Design review of a minibinder against Malikia RfaH

The target is the transcriptional activator RfaH from Malikia, possibly a single domain of it. The site combines a helical face around a tryptophan with neighbouring strands and loops rich in aromatic and aliphatic side chains.

Target sequence: MKMSSCPHPVLDALQDSAWYLAYTKPKSEDIGLDNLLKQGFEAWLPKIKAVKSRRRKTEDALFTQEAMFPRYLFFRPAHAEQSISVVRSTLGITSLVRFGHEFAQLPHDKLRQIALWVEQQQERSAAELMGLQPGTAVKVTAGPLAGLDALVRMTAQDRVVVLLQLLGKDHEVAIPYQALACA

Starting binder, 90 residues: MSKKEKKEKKLNKQFDKLFKVFKYLNRKFLENNYDEKLYDLINRLVLDFFSNLGEDAGHDGPEKFDYKKFSKKEKEVYDIFSKKYKKITK

A model of the two together, with the target as the first chain:
Amino acid sequence: MKMSSCPHPVLDALQDSAWYLAYTKPKSEDIGLDNLLKQGFEAWLPKIKAVKSRRRKTEDALFTQEAMFPRYLFFRPAHAEQSISVVRSTLGITSLVRFGHEFAQLPHDKLRQIALWVEQQQERSAAELMGLQPGTAVKVTAGPLAGLDALVRMTAQDRVVVLLQLLGKDHEVAIPYQALACA
Amino acid sequence: MSKKEKKEKKLNKQFDKLFKVFKYLNRKFLENNYDEKLYDLINRLVLDFFSNLGEDAGHDGPEKFDYKKFSKKEKEVYDIFSKKYKKITK
């Protein structure tokens, strides 16, 4: 895939003005984002790569994208004449975030650093995202071995080889990442 | 590595630790007993840290966070965050 379809609202931005925060209605992050964009604001809803923790058999995808800060999104005027006062009534938005008497603002350079970090998470393996390395203590959370404590021996693309004890004997068993949690 | 690259690597480590603190607080205080006020406090603490990233101590003082008016659980959240924040910024 050579051609990216959309520019990143923070990393590809043409201006360096500060960003405001909007507090959304429950489960309305995407609705709020879409409406802010339609109103001509620059807006960003950070989503971070995570290892999927739900174990439904019909859905075996290893990774998911989660809102980094549920119910929060970043926005700013696209030009100096654009007022932020309308955002209080934007569909999907509850309020603007304040620290004390002032609207919370994040400098563009700080948000850019966050955006770079978020993009780096997209390149991380499941082991890196979960902090698993040889010697890490884990608990099996699903399957016939659920409830057992184990030590990570090695990690692979979609499974973890763990050392666990059954009936006084050590066993090396391969367990899916979704069936493990750090102890 | 250039000075810029070393600074970025340090900031990335701080981000990793901060996000782990955020997830920890959500798990500890909200997983079984969701409380919108505690969730709001956790997010405000983390966002305040991002606003001051690379600065001393992170908190601007009581005018942003009125500790005396916090509930017992809000004080617990604040105290845990403040302790972990100091470790992140060292």

The structures and outcomes here are all computed, with no assay behind any verdict.

At the start, the binder's first helix lies against the target's Gln113, Ile114 and Trp117, and its second helix crosses the target's Phe69, Tyr72 and Leu106. Every edit is to the binder, and every design is made from and compared with the reference, the best design so far.

1. Under Asn12 to Asp, Phe19 to Ala, Leu47 to Met and Phe50 to His, the predicted interface becomes much weaker. The complex cannot be placed reliably, so the new contacts are unknown. In the reference, Phe19, Leu47 and Phe50 cover hydrophobic target residues including Met68 and Phe69, and Asn12 hydrogen-bonds to the target's Gln120. Disturbing so much at once may explain the loss.

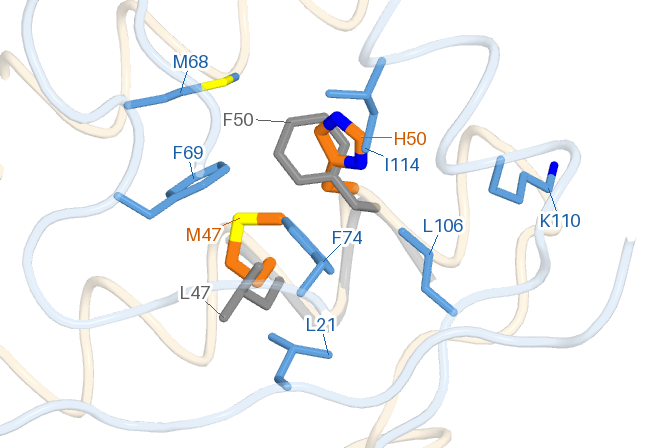
Leu47 to Met and Phe50 to His are overlaid on the reference pose near the target's Leu21, Met68 and Phe69, with old side chains gray, new ones orange and target residues blue. Throughout, dashed lines are the polar contacts of just the one model drawn; the text goes by what most predictions agree on, which may be fewer bonds.

2. In the model, Glu36 to Ala with Leu47 to Ala appears to compromise binding severely. Ala36 gives up a hydrogen bond to the target's Tyr23 and a salt bridge to its Arg71. Ala47 no longer reaches the target's Leu21, Phe69 and Tyr72, and the binder shifts. Either truncation could be responsible.

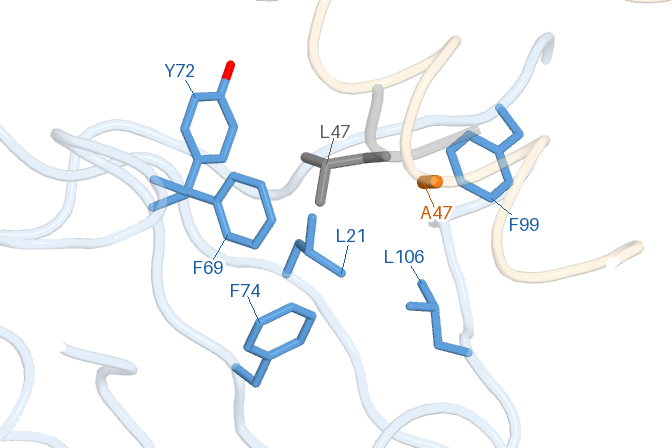
Leu47 to Ala is shown with the target's Leu21, Phe69 and Tyr72.

3. For this binder, Phe22 to Lys, Leu47 to Asp, Phe50 to Ile and Leu53 to Asp together greatly hinder predicted binding. No dependable pose emerges. The original residues at 22, 47 and 50 all touch the target's Phe69, and charges are probably costly to bury beside that ring.

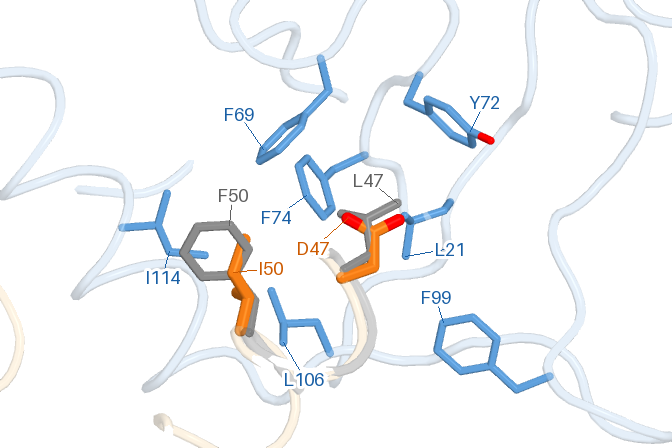
Leu47 to Asp and Phe50 to Ile are overlaid on the reference pose near the target's Leu21, Phe69 and Ile114.

4. Under Phe19 to Asn alone, the interface is expected to weaken. The first-helix ring rests on the target's Ile48, Met68 and Trp117, whereas Asn only grazes Met68. The binder's Glu36 also loses its salt bridge. A short polar amide seems a poor cover for this hydrophobic patch.

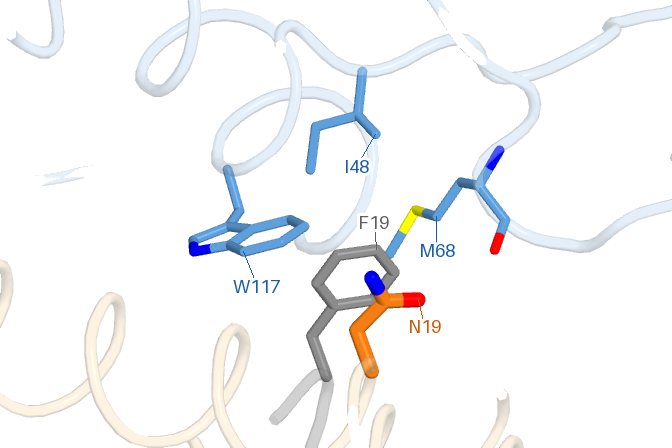
Phe19 to Asn is shown with the target's Ile48, Met68 and Trp117.

5. Combining Asn12 to Lys, Glu36 to Arg, Leu47 to Gln and Ser51 to Phe appears to cut modelled binding sharply. The placement is too uncertain to read contacts from. Arg36 replaces an acid paired with the target's Arg71, and Gln47 puts a polar group at a hydrophobic contact. Both are plausible causes, though neither is isolated.

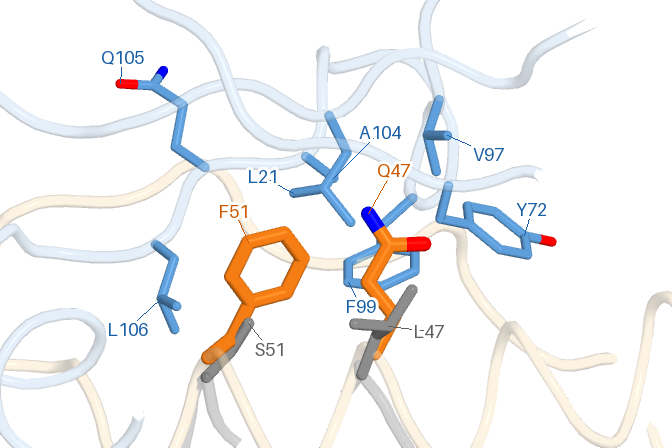
Leu47 to Gln and Ser51 to Phe are overlaid on the reference pose near the target's Leu21, Tyr72 and Leu106.

6. Asn12 to Phe with Asn52 to Asp helps predicted binding, and this design becomes the reference. Phe12 trades the side-chain hydrogen bond to the target's Gln120 for packing across Leu116, Trp117 and Gln120, and its backbone hydrogen-bonds to Trp117. Position 52 has no lasting target contact in either form. Wider coverage of the target helix is the likelier explanation, but the two edits are not tested apart.

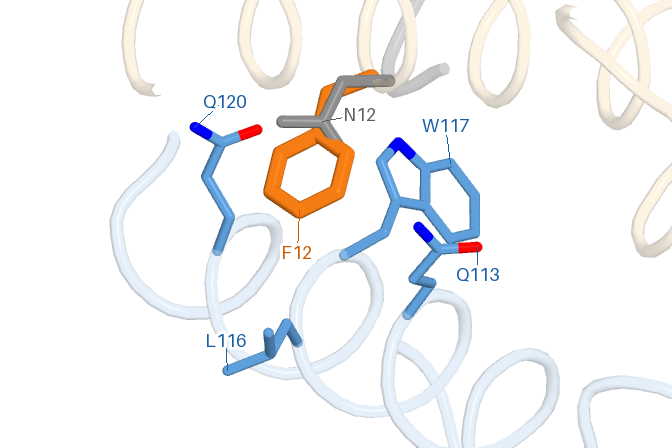
Asn12 to Phe is shown with the target's Leu116, Trp117 and Gln120.

7. Under Tyr39 to Glu and Leu47 to Arg, the computed interface becomes weaker. Glu39 forms a salt bridge to the target's Arg71 but gives up packing and a hydrogen bond at Pro70. Arg47 hydrogen-bonds to the target's Tyr72 and leaves Phe69, while the binder moves. The new polar bonds apparently do not repay what is lost.

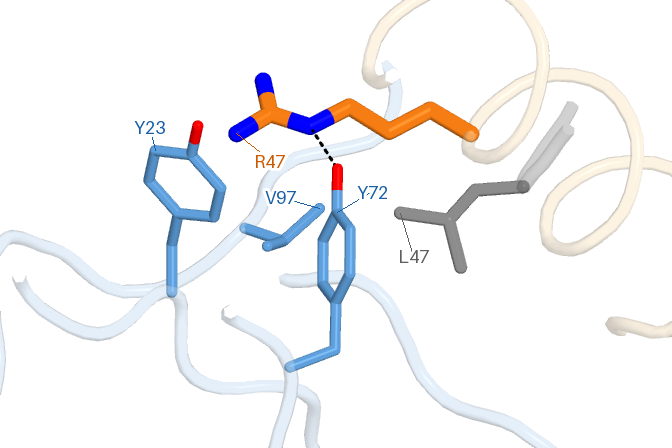
Leu47 to Arg is shown in the new pose with the target's Tyr23, Tyr72 and Val97.

8. In the model, Ser51 to Met appears to boost binding, and it is carried forward. From the second helix, Ser touches only the target's Leu106, while Met also reaches Phe69, Phe74 and Ile114. The binder's Phe19 and Phe22 lose some packing, yet this single edit comes out ahead. The long, flexible, nonpolar side chain probably fills a pocket that Ser leaves largely empty.

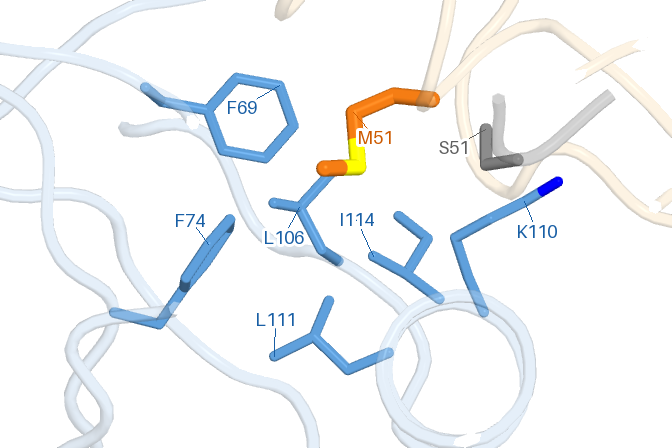
Ser51 to Met is shown with the target's Phe69, Phe74, Leu106 and Ile114.

9. For this binder, Glu8 to Phe, Phe12 to Asn, Phe50 to Ile and Asp56 to Leu strongly hinder predicted binding. No trustworthy complex results. Positions 8 and 56 have little or no target contact in the reference, so suspicion falls on removing the rings at 12 and 50, which both lie against the target's Trp117.

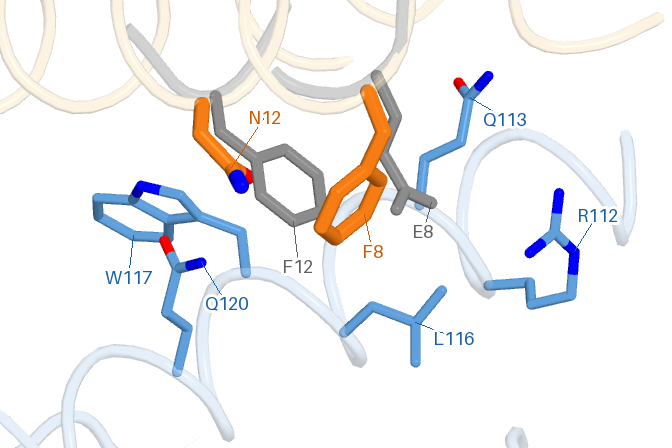
Phe12 to Asn and Glu8 to Phe are overlaid on the reference pose near the target's Arg112, Leu116 and Trp117.

10. Under Asp16 to Tyr and Tyr39 to Trp, the interface is expected to be far weaker. Tyr16 still touches the target's Trp117 and Arg124, but without Asp's hydrogen bond and salt bridge. Trp39 spreads from the target's Pro70 onto Tyr23, Arg71 and Tyr72, while the binder's Val46 and Met51 come off Phe69. Extra aromatic surface does not seem to replace well-matched polar contacts.

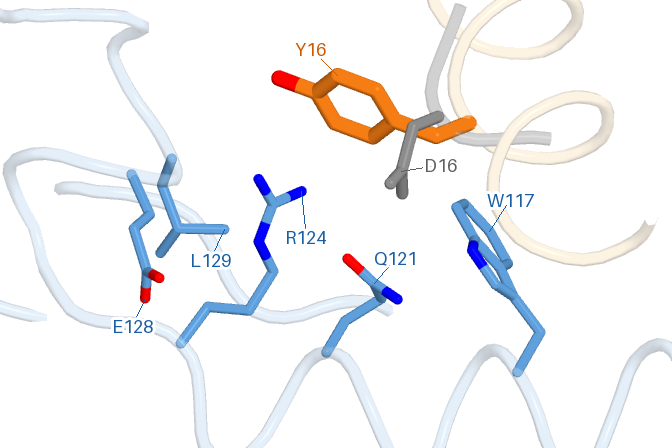
Asp16 to Tyr is shown with the target's Trp117, Gln121 and Arg124.

11. Together, Phe12 to Leu, Asn43 to Gln, Phe50 to Asp and Asp56 to Arg appear to compromise modelled binding heavily. Asp50 abandons the target's Met68, Phe69 and Trp117 for hydrogen bonds to Lys110 and Gln113, and the binder repositions. Leu12 retains packing on the target helix, Gln43 moves from the target's Pro70 to Tyr72, and Arg56 finds no steady partner. Replacing a central ring with an acid is the most plausible cause.

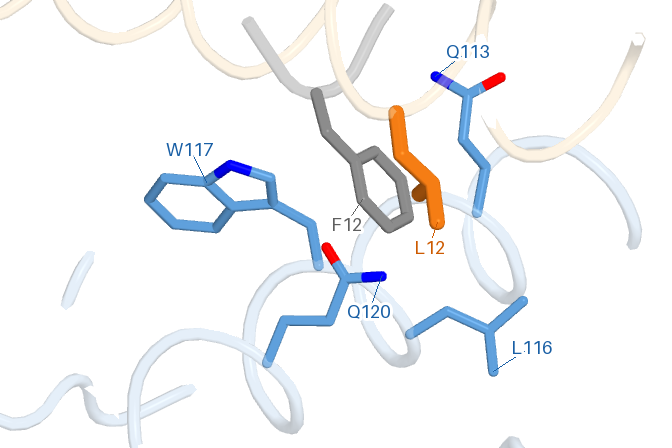
Phe12 to Leu is shown with the target's Gln113, Leu116 and Trp117.

12. The set Glu8 to Met, Phe12 to Leu, Lys20 to Ala and Arg27 to Glu greatly hinders predicted binding. Leu12 keeps the target's Trp117 and Gln120 but loses Leu116 and the backbone hydrogen bond. The other edited positions hardly meet the target. Farther away, the binder's Met51 loses the target's Phe69, Phe74 and Ile114, which may matter, although the local contacts do not show why it happens.

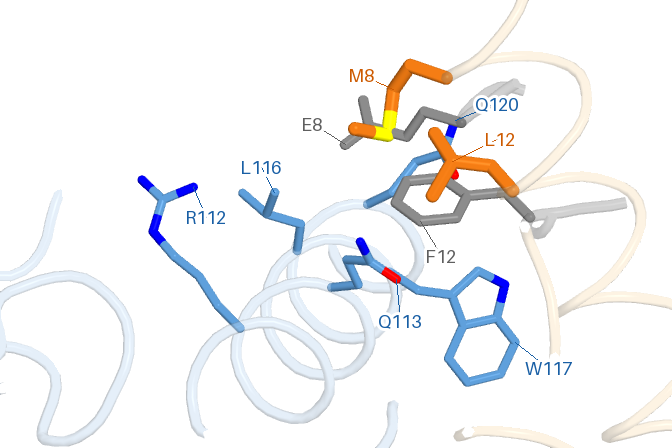
Phe12 to Leu and Glu8 to Met are shown with the target's Leu116, Trp117 and Gln120.

13. Under Phe12 to Tyr and Leu47 to Met, the computed interface becomes weaker. Both edits are conservative, yet Tyr12 loses the target's Leu116 and the backbone hydrogen bond to Trp117, and Met47 loses the target's Phe74. Exact shape may matter at one or both positions.

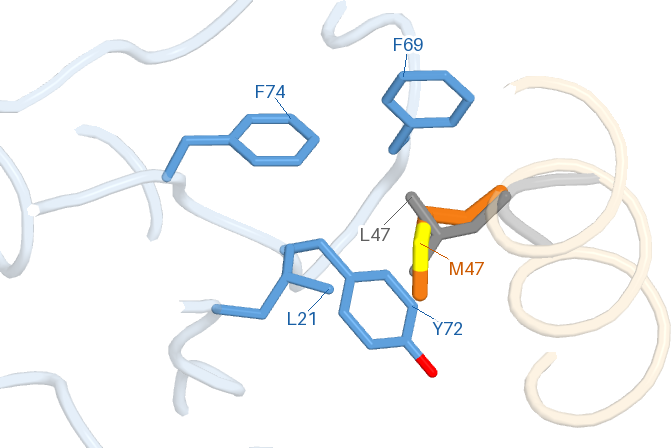
Leu47 to Met is shown with the target's Leu21, Phe69, Tyr72 and Phe74.

14. In the model, Asn32 to Glu appears to reduce binding. Neither side chain at this loop position holds a target contact. The binder nevertheless shifts, with Phe50 leaving the target's Trp117 and Met51 leaving Phe69, as Phe19 and Phe22 gain packing. The effect seems indirect, and the contacts do not explain its origin.

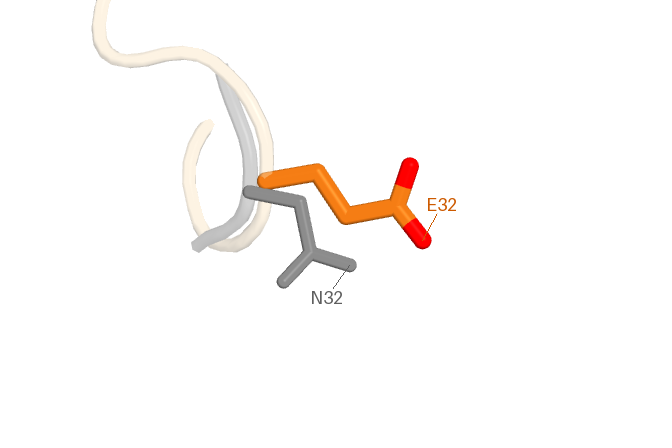
Asn32 to Glu is shown in the new pose, with no target residue near enough to draw.

15. For this binder, Phe22 to Tyr with Asp40 to Glu is predicted to be roughly binding-neutral, so the reference stays. Tyr22 gains packing on the target's Phe69. Glu40 rests against the target's Tyr23 but lacks Asp's hydrogen bond to it and salt bridge to Arg71. Gains and losses here and elsewhere seem to cancel.

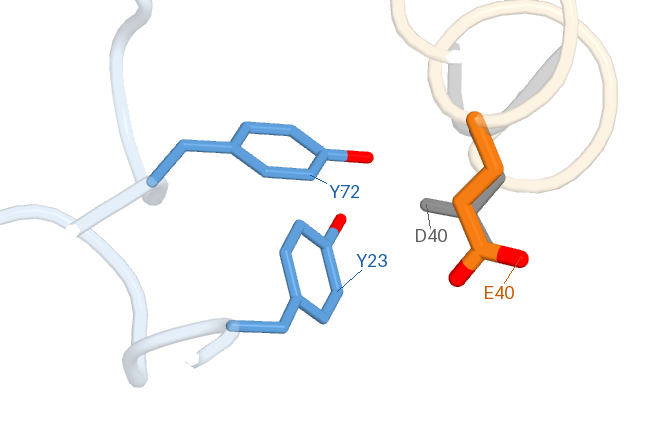
Asp40 to Glu is shown in the new pose with the target's Tyr23 and Tyr72.

16. Under Tyr39 to Phe, Val46 to Lys, Asp48 to Asn and His59 to Asp, the predicted interface becomes stronger, and all four edits enter the reference. Lys46 keeps Val's contact with the target's Phe69, adds Met68 and hydrogen-bonds to the Met68 backbone. Its long stem and polar tip probably suit this loop edge. Phe39 moves from the target's Pro70 to Arg71. Asn48 and Asp59 lack steady contacts, and the binder's Pro62 and Glu63 take over from His59 on the target's Phe99. No one edit can be credited.

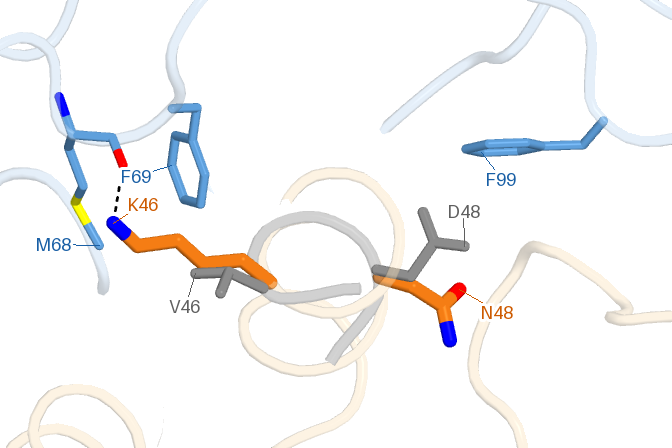
Val46 to Lys and Asp48 to Asn are shown with the target's Met68, Phe69 and Phe99.

17. Arg27 to Phe, Phe39 to Gln, Asp40 to Ile and Met51 to Arg together appear to compromise modelled binding. Arg51 keeps the target's Leu106 and gains Lys110, but gives up Phe74, Leu111 and Ile114, as might be expected of a charge avoiding a hydrophobic pocket. Ile40 cannot keep the hydrogen bond to the target's Tyr23, Gln39 moves from Arg71 to Pro70, and Phe27 makes no lasting contact.

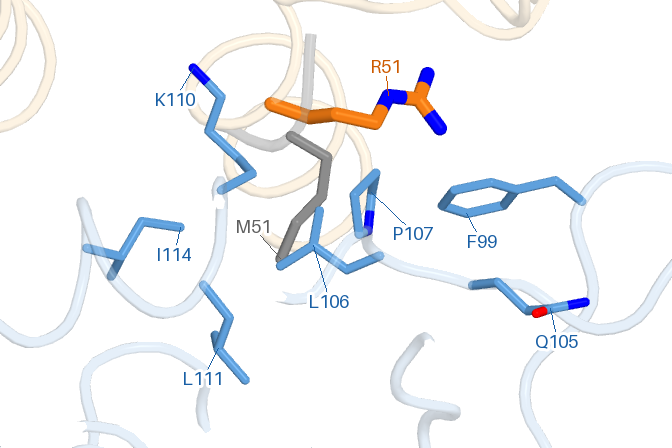
Met51 to Arg is shown with the target's Leu106, Lys110, Leu111 and Ile114.

18. Phe19 to Met is predicted to be about binding-neutral, and the reference is unchanged. Met covers the target's Ile48 and Trp117 just as Phe does. Taken with the Asn result in design 4, this suggests that the position needs nonpolar bulk rather than a ring specifically.

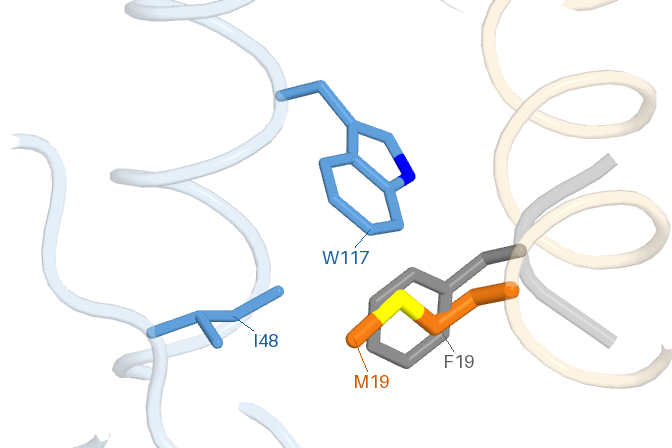
Phe19 to Met is shown with the target's Ile48 and Trp117.

The best overall is design 16, which includes the edits of designs 6 and 8. Its interface is confidently modelled, and it is predicted to bind far better than the starting binder.

Final sequence: MSKKEKKEKKLFKQFDKLFKVFKYLNRKFLENNYDEKLFDLINRLKLNFFMDLGEDAGDDGPEKFDYKKFSKKEKEVYDIFSKKYKKITK

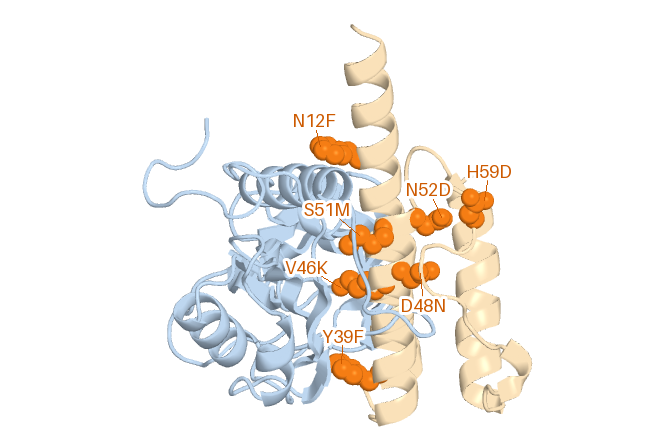
The whole final complex has the target in pale blue, the binder in pale orange and the side chains that differ from the start as orange spheres.

Against this target, the predictions favor two helices with closely fitted hydrophobic faces. On the binder's first helix, that means Phe12 and the unedited Leu11 and Phe15 along the target helix bearing Trp117, with Phe or Met at 19. On the second, it means Leu47 and Phe50 around the target's Phe69, and Met51 reaching toward Phe74, Leu106, Leu111 and Ile114. Every design that replaces Leu47 or Phe50 fares worse, although always alongside other edits. The clearest single-edit evidence is at 19 and 51.

At the rim, the favored design pairs binder Asp16 with the target's Trp117 and Arg124, Asp40 with Tyr23, and Lys46 with the Met68 backbone. The predictions argue against charged or short polar side chains in the hydrophobic centre, against trading the Asp16 salt bridge for bulk, and against assuming that a loop position away from the target is free to change.